The target is a bacterial DUF1993 domain-containing protein.

Target sequence: MSLSMYQASIPVFIRMLGNLSAILEKAAAHAAAKKIEPSVLINARLAPDMRPLSFQVQIASDLAKGCAARLAGIDPPSMADTESTFPELQERIKKTIAFLQTVSAAQVDGTEEREVVLKIRDHEMKFQGQAYLLGFVLPNFYFHVTTAYAILRHNGLDLGKADFLGAR

Starting minibinder: GYEDMTLDQLVDRAIARAKEKEAAAEGGSGAEQRRVEAISPFLFLFLMEWAPNGEAPKDPLDREIAIRLVIEILHLLDQ

Predicted starting complex, target first:
């Protein structure tokens, strides 16, 4: 029995985005309890040359929905990068999960050798589907969820590995 | 120099330079091809972080950071 492309992608994204949502819920509660303006956390960065918390959530969302859409051969919903509040970030996560839930195993399984082309401006990267998922999307997705966690932990939230991994 | 260029110009230059190096490497040694193949993903990752919709960041400080980062990529491509 082997791991399917679907099992390695959609359920993983949904679970981890749920964990990220719970982490952001703690961040909003922390800001309220400590009388921290939410924008201080939302615009916080781990380093000057890294993007803020809001961007980490946005790109984690984009990686998940983009991967699902590209493997399934469909168009993802368009989401502008305009969030500046915790409720807006939560709405983005909710919409992303809702989209992921529409993607079936039948659409994703068997795509190990599907050509995937990423393009920004005139620059392209090409992958086969399995390499795209395992070598590009998953590491990148975990990086940004972890970075969101790290920004908040650095700013004093009571977060630990269990928040990142989730309750199960 | 690169310091006189806008972020958009630098990005266009980096993309063009990467394409030039890819074309030249197809006729060259395996070591040069491997070097170029290692740099091209950095350019794409930069674009994902700083110009995901193909547009420069609106925040002036983010534009300055992006300029410095893309110049580093250009220096790698120029080697």

All structures and binding outcomes here come from computational prediction rather than measurement.

## Step 1: Asp12Gln, Leu45Tyr, Leu47Phe

For Asp12Gln, Leu45Tyr and Leu47Phe together, the predicted outcome is a large loss of affinity. In the binder's first helix, Asp12 forms a salt bridge with target Arg121, which neutral glutamine only grazes. In the second helix, Tyr45 still lies against target Phe136, while Phe47 keeps target Ile120 but trades His123 for Arg121. Binder Met48 also loses target Ile120. Either lost charge or added bulk could be responsible, and the starting design stays.

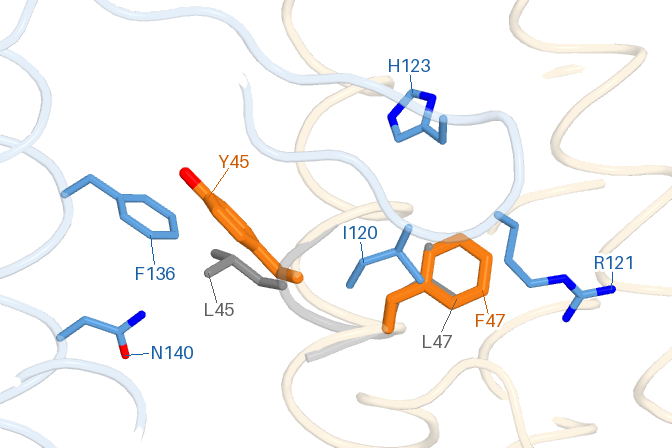
Leu47Phe and Leu45Tyr with target Ile120, Arg121, His123, Phe136 and Asn140, showing old side chains in gray, new ones in orange and target residues in blue. Only one of the repeated predictions is pictured each time, with dashes for its possible hydrogen bonds; the text counts only contacts that most of the models share.

## Step 2: Leu69Lys

With Leu69Lys, predicted affinity goes up. Leucine at this third-helix position has no steady contact with the target. Lysine rests against Asp49 in a target loop and forms a salt bridge with it, a likely source of the gain. This becomes the best design so far.

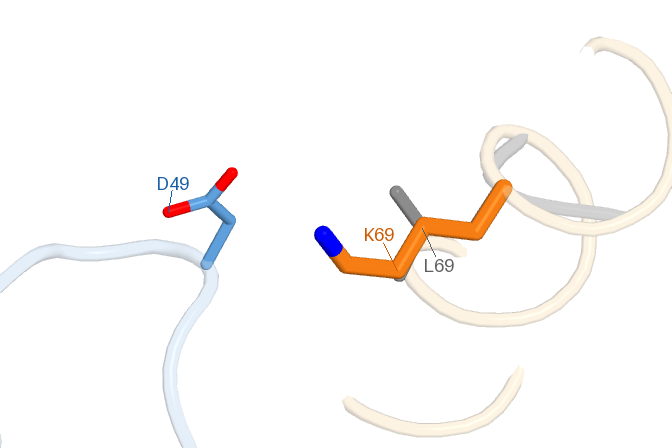
Leu69Lys with target Asp49.

## Step 3: Glu49Asp

Following Glu49Asp, predicted affinity is maintained relative to the best design so far. The binder's Glu49, in the second helix, leans on target Arg51 and Phe55. The shorter aspartate gives up that packing but keeps the backbone hydrogen bond to Arg51, suggesting that the main chain matters more here than side-chain reach. Glutamate stays.

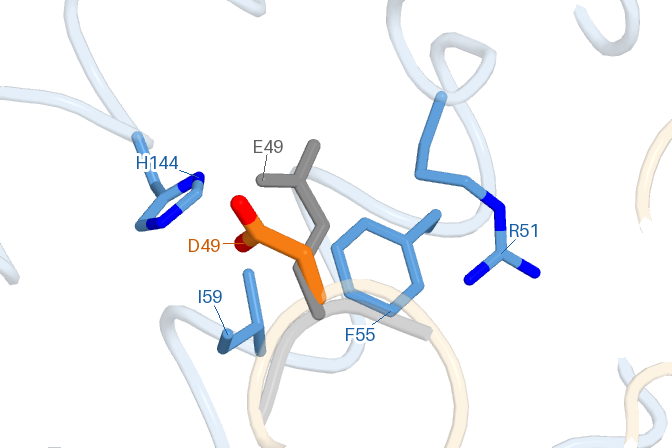
Glu49Asp with target Arg51, Phe55, Ile59 and His144.

## Step 4: Trp50Asn

Under Trp50Asn, the interface is predicted to become much weaker. From the second helix, the broad indole covers target Asp49 and Arg51, whereas asparagine just brushes Arg51. The salt bridge from binder Lys69 disappears too, so the ring probably both buries surface and supports the neighboring charge pair. Tryptophan is retained.

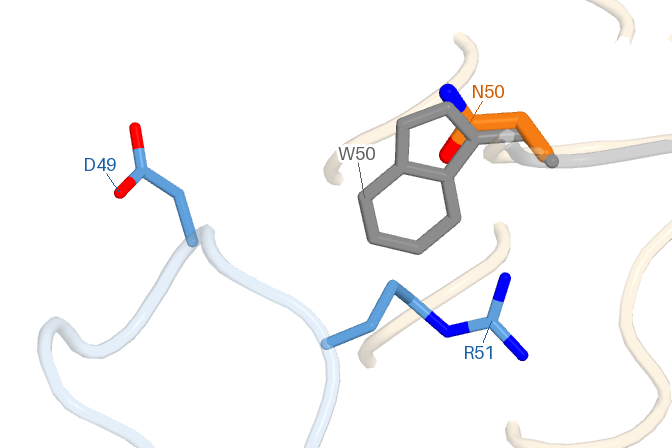
Trp50Asn with target Asp49 and Arg51.

## Step 5: Lys69Tyr

For Lys69Tyr, the prediction is essentially no change in affinity. Tyrosine replaces the salt bridge to target Asp49 with a hydrogen bond. Since both residues do better than leucine, the benefit seems to come from reaching Asp49 with a polar group, charged or not. Lysine stays.

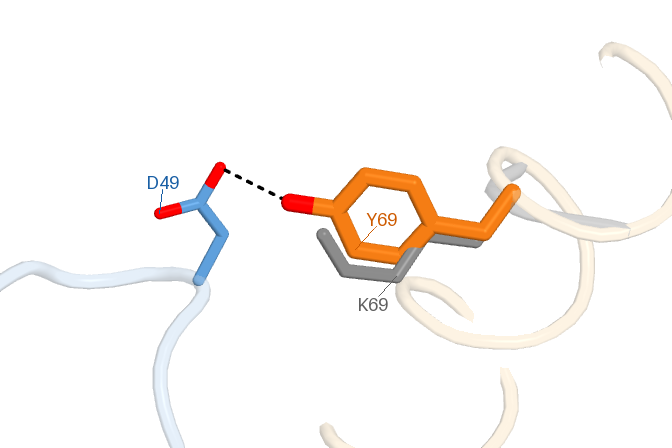
Lys69Tyr with target Asp49.

## Step 6: Ala18Gln

Ala18Gln moves predicted affinity up. Alanine, in the first helix, makes no lasting target contact, and the longer glutamine only just reaches target His123. So slight a touch does not really explain the gain, but Gln18 joins the best design so far.

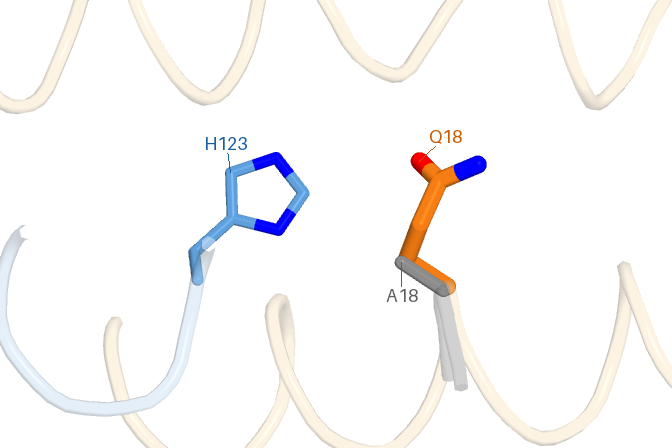
Ala18Gln with target His123.

## Step 7: Ala51Glu

After Ala51Glu, the binder's computed affinity holds about level. This binder loop residue goes from skimming target Ile120 to forming a salt bridge with Arg121. Meanwhile, binder Gly54 loses its backbone hydrogen bond to that same arginine, so the two changes may cancel. Alanine stays.

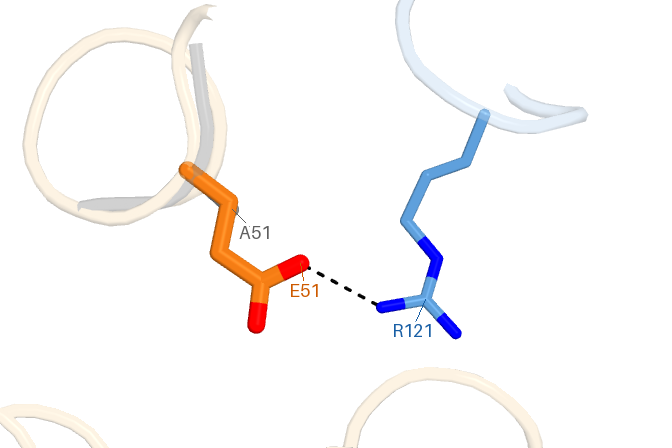
Ala51Glu with target Arg121.

## Step 8: Asp12Ser, Leu43Ile, Phe44Trp

Under Asp12Ser, Leu43Ile and Phe44Trp, the modelled interface becomes weaker. Ser12 offers target Arg121 a hydrogen bond in place of a salt bridge, and Ile43 keeps leucine's contact with target His123. Phe44, in the second helix, spreads across target Leu118 to Ile120 and His123 to Met125. Tryptophan keeps most of this, dropping Glu124 and adding Phe136.

Binder Met48, however, leaves target Ile120 and Phe136 for Leu63. The larger ring may be displacing it, though the three substitutions cannot be separated. None is kept.

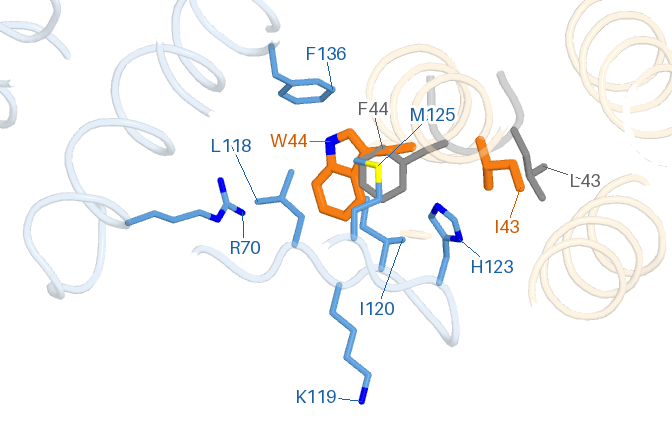
Phe44Trp and Leu43Ile with target Arg70, Leu118, Lys119, Ile120, His123, Met125 and Phe136.

## Step 9: Phe44Trp, Met48Asn, Asp62Gln

For Phe44Trp, Met48Asn and Asp62Gln, the predicted result is a large loss of affinity. The binder has no reliable placement, so only the old contacts can be read. Besides enlarging the ring at position 44, this variant puts a polar amide where Met48 meets hydrophobic target Ile120 and Phe136. It also neutralizes Asp62, the third-helix partner of target Arg45 and Arg51. Any of these could contribute, and all are discarded.

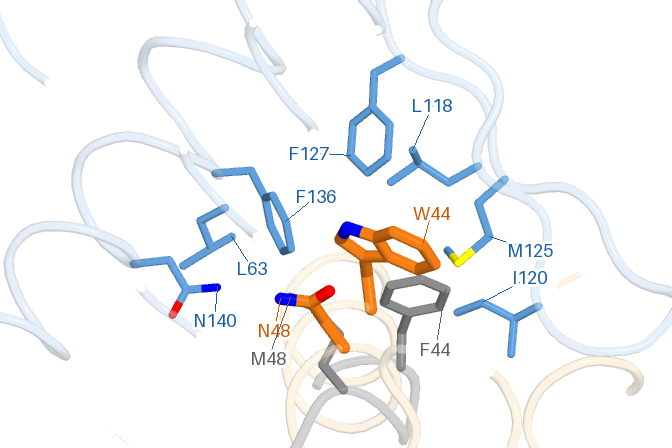
Phe44Trp and Met48Asn with target Leu63, Leu118, Ile120, Met125, Phe127, Phe136 and Asn140.

## Step 10: Phe44Val, Glu49Ala, Asp59Val

With Phe44Val, Glu49Ala and Asp59Val, predicted affinity goes sharply down. Again, the binding arrangement is uncertain. Valine is probably too small to cover the target strands as Phe44 does, but alanine also removes the side chain that meets target Arg51 and Phe55, and binder loop residue Asp59, which grazes target Arg45, loses its charge. The cause is unresolved, and the best design so far stands.

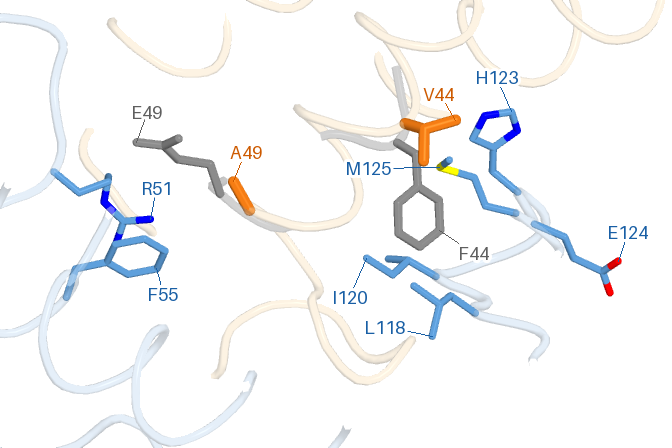
Phe44Val and Glu49Ala, with the variant laid onto the earlier design's pose, beside target Arg51, Phe55, Leu118, Ile120, His123, Glu124 and Met125.

## Step 11: Leu43Gln

Following Leu43Gln, predicted affinity decreases greatly. Leucine in the second helix sits against target His123, but glutamine finds no stable partner, and the binder shifts. Binder Ile15 and Lys19 lose target Asp122, and binder Ser40 loses its backbone hydrogen bond to His123. A hydrophobic side chain here appears to hold this stretch of target against both helices. Leucine stays.

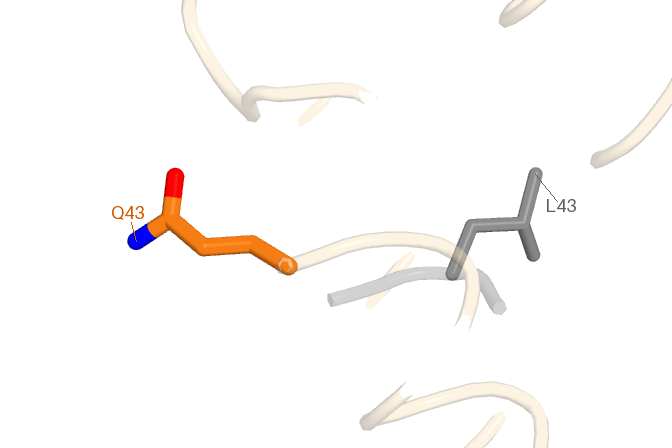
Leu43Gln, with the old binder laid onto the new pose and no target residue close enough to draw.

## Step 12: Glu32Arg, Pro41Gln, Phe42Arg

Under Glu32Arg, Pro41Gln and Phe42Arg, the interface is expected to become stronger. All three lie in the second helix. Positions 32 and 42 have no steady target contact before or after, and Gln41 rests on target Met125 as proline does. Nearby, binder Phe44 exchanges target Glu124 for Phe136, and binder Met48 adds target Leu63.

Removing a proline may let the helix settle better against these hydrophobic residues, but no single substitution can be credited. All three enter the best design so far.

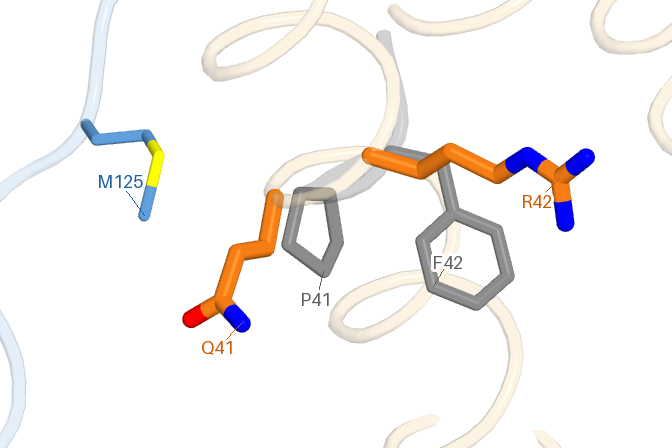
Pro41Gln and Phe42Arg with target Met125.

## Step 13: Glu49Pro

For Glu49Pro, the prediction is a large loss of affinity. Proline contacts target Arg51 and Phe55, but the backbone hydrogen bond to Arg51, which aspartate preserves, is gone. Binder Met48 loses target Ile120 and Phe136, and binder Trp50 loses target Asp49 while picking up Arg121. The rigid ring probably distorts the backbone carrying both neighbors. Glutamate stays.

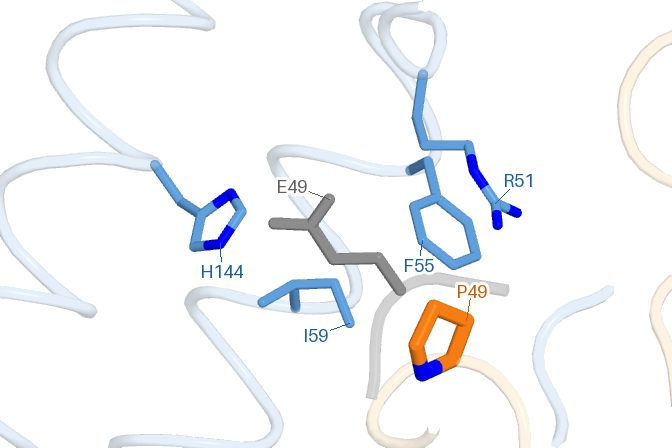
Glu49Pro with target Arg51, Phe55, Ile59 and His144.

## Step 14: Ala16Gln

Ala16Gln leaves predicted affinity flat. Neither side chain at this first-helix position engages the target steadily, so the added amide seems to have nothing to offer. Alanine stays.

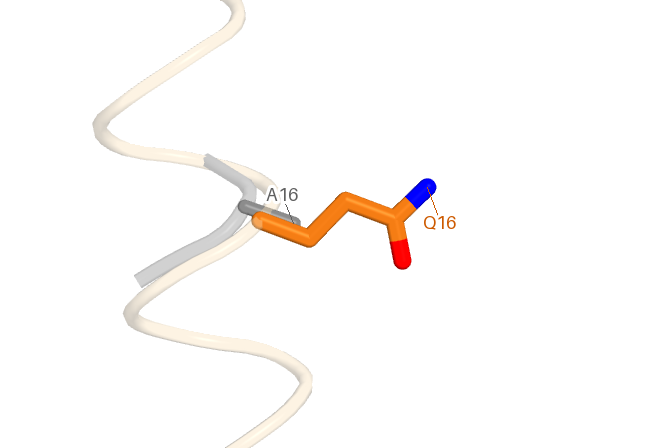
Ala16Gln, with no target residue near enough to show.

## Step 15: Gly27Thr

After Gly27Thr, predicted affinity is maintained. This binder loop position has no regular target contact with either residue, and it apparently tolerates the loss of glycine's flexibility. The substitution is not adopted.

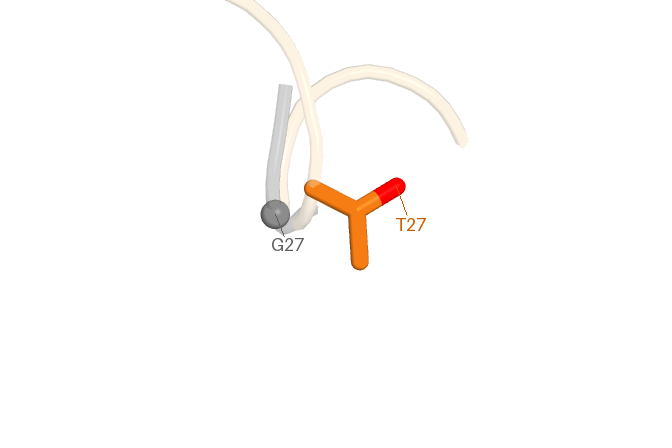
Gly27Thr, with no target residue within drawing range.

## Step 16: Gln41Ser

Under Gln41Ser, the modelled interface becomes neither stronger nor weaker. The smaller serine makes only glancing contact with target Met125, while binder Glu49 regains packing against target Arg51. Close contact between position 41 and Met125 thus seems dispensable. Glutamine stays.

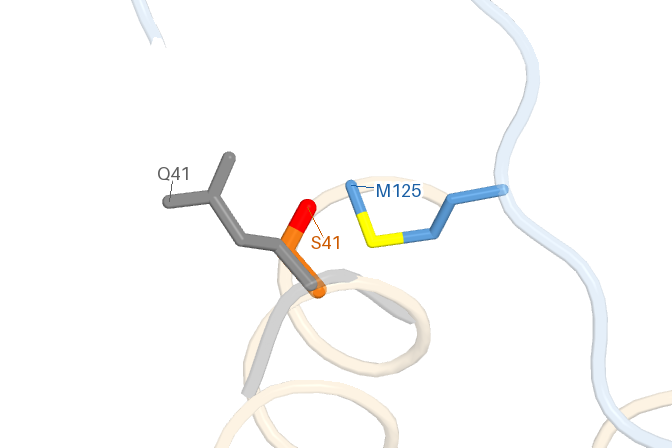
Gln41Ser with target Met125.

## Step 17: Asp8Ser

For Asp8Ser, no real change in affinity is predicted. This first-helix residue trades its salt bridge with target Arg121 for a hydrogen bond. That may be enough because binder Asp12 still supplies a negative charge to the same arginine. Aspartate stays.

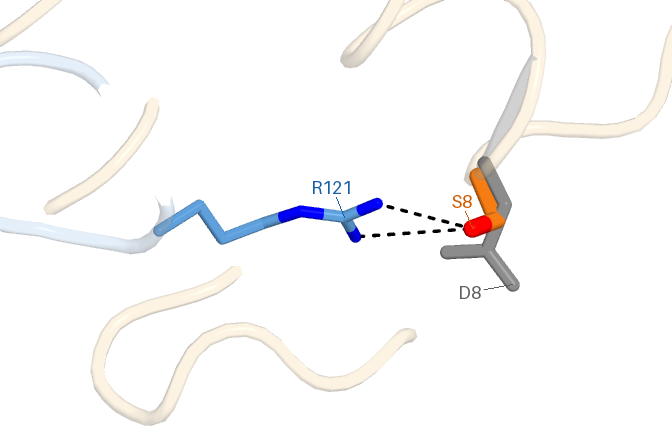
Asp8Ser with target Arg121.

## What the target wants from a binder

The best design overall comes from step 12 and carries Ala18Gln, Glu32Arg, Pro41Gln, Phe42Arg and Leu69Lys. It is predicted to bind far better than the starting design, with a confidently modelled interface.

Final sequence: GYEDMTLDQLVDRAIARQKEKEAAAEGGSGARQRRVEAISQRLFLFLMEWAPNGEAPKDPLDREIAIRKVIEILHLLDQ

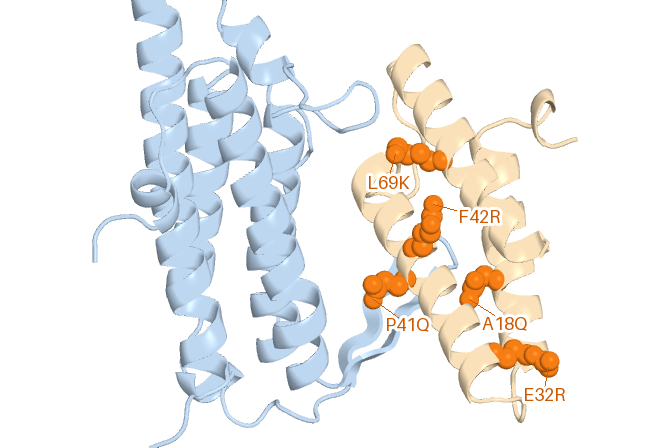
The whole final complex, with the target in pale blue, the binder in pale orange and side chains that differ from the start as orange spheres.

The predictions favor a hydrophobic face on the binder's second helix. Leu43, Phe44, Leu45, Leu47 and Met48 together cover the target's strands around Ile120 and His123 and its helical residues Leu63 and Phe136. The clearest single-substitution evidence supports a nonpolar side chain at binder position 43 and a broad ring at 50, over target Asp49 and Arg51. Keeping Phe44, Leu45, Leu47 and Met48 looks prudent, although they are only ever changed alongside other residues.

Around this face, the predictions favor polar partners for the target's charged loops. Lysine or tyrosine at binder position 69 suits target Asp49, and the final design sets Asp62 against target Arg45. Target Arg121 is met by binder Asp8, Asp12 and the Gly54 backbone, with serine sufficient at 8 and no net benefit from another acid at 51. Binder position 49 accepts either acid, with its backbone hydrogen bond to target Arg51 intact. Gln18 and the trio at 32, 41 and 42 are also favored, for less clear reasons.

The substitutions the predictions most clearly warn against are polar amides at binder positions 43 and 50 and proline at 49, each of which disrupts contacts well beyond its own.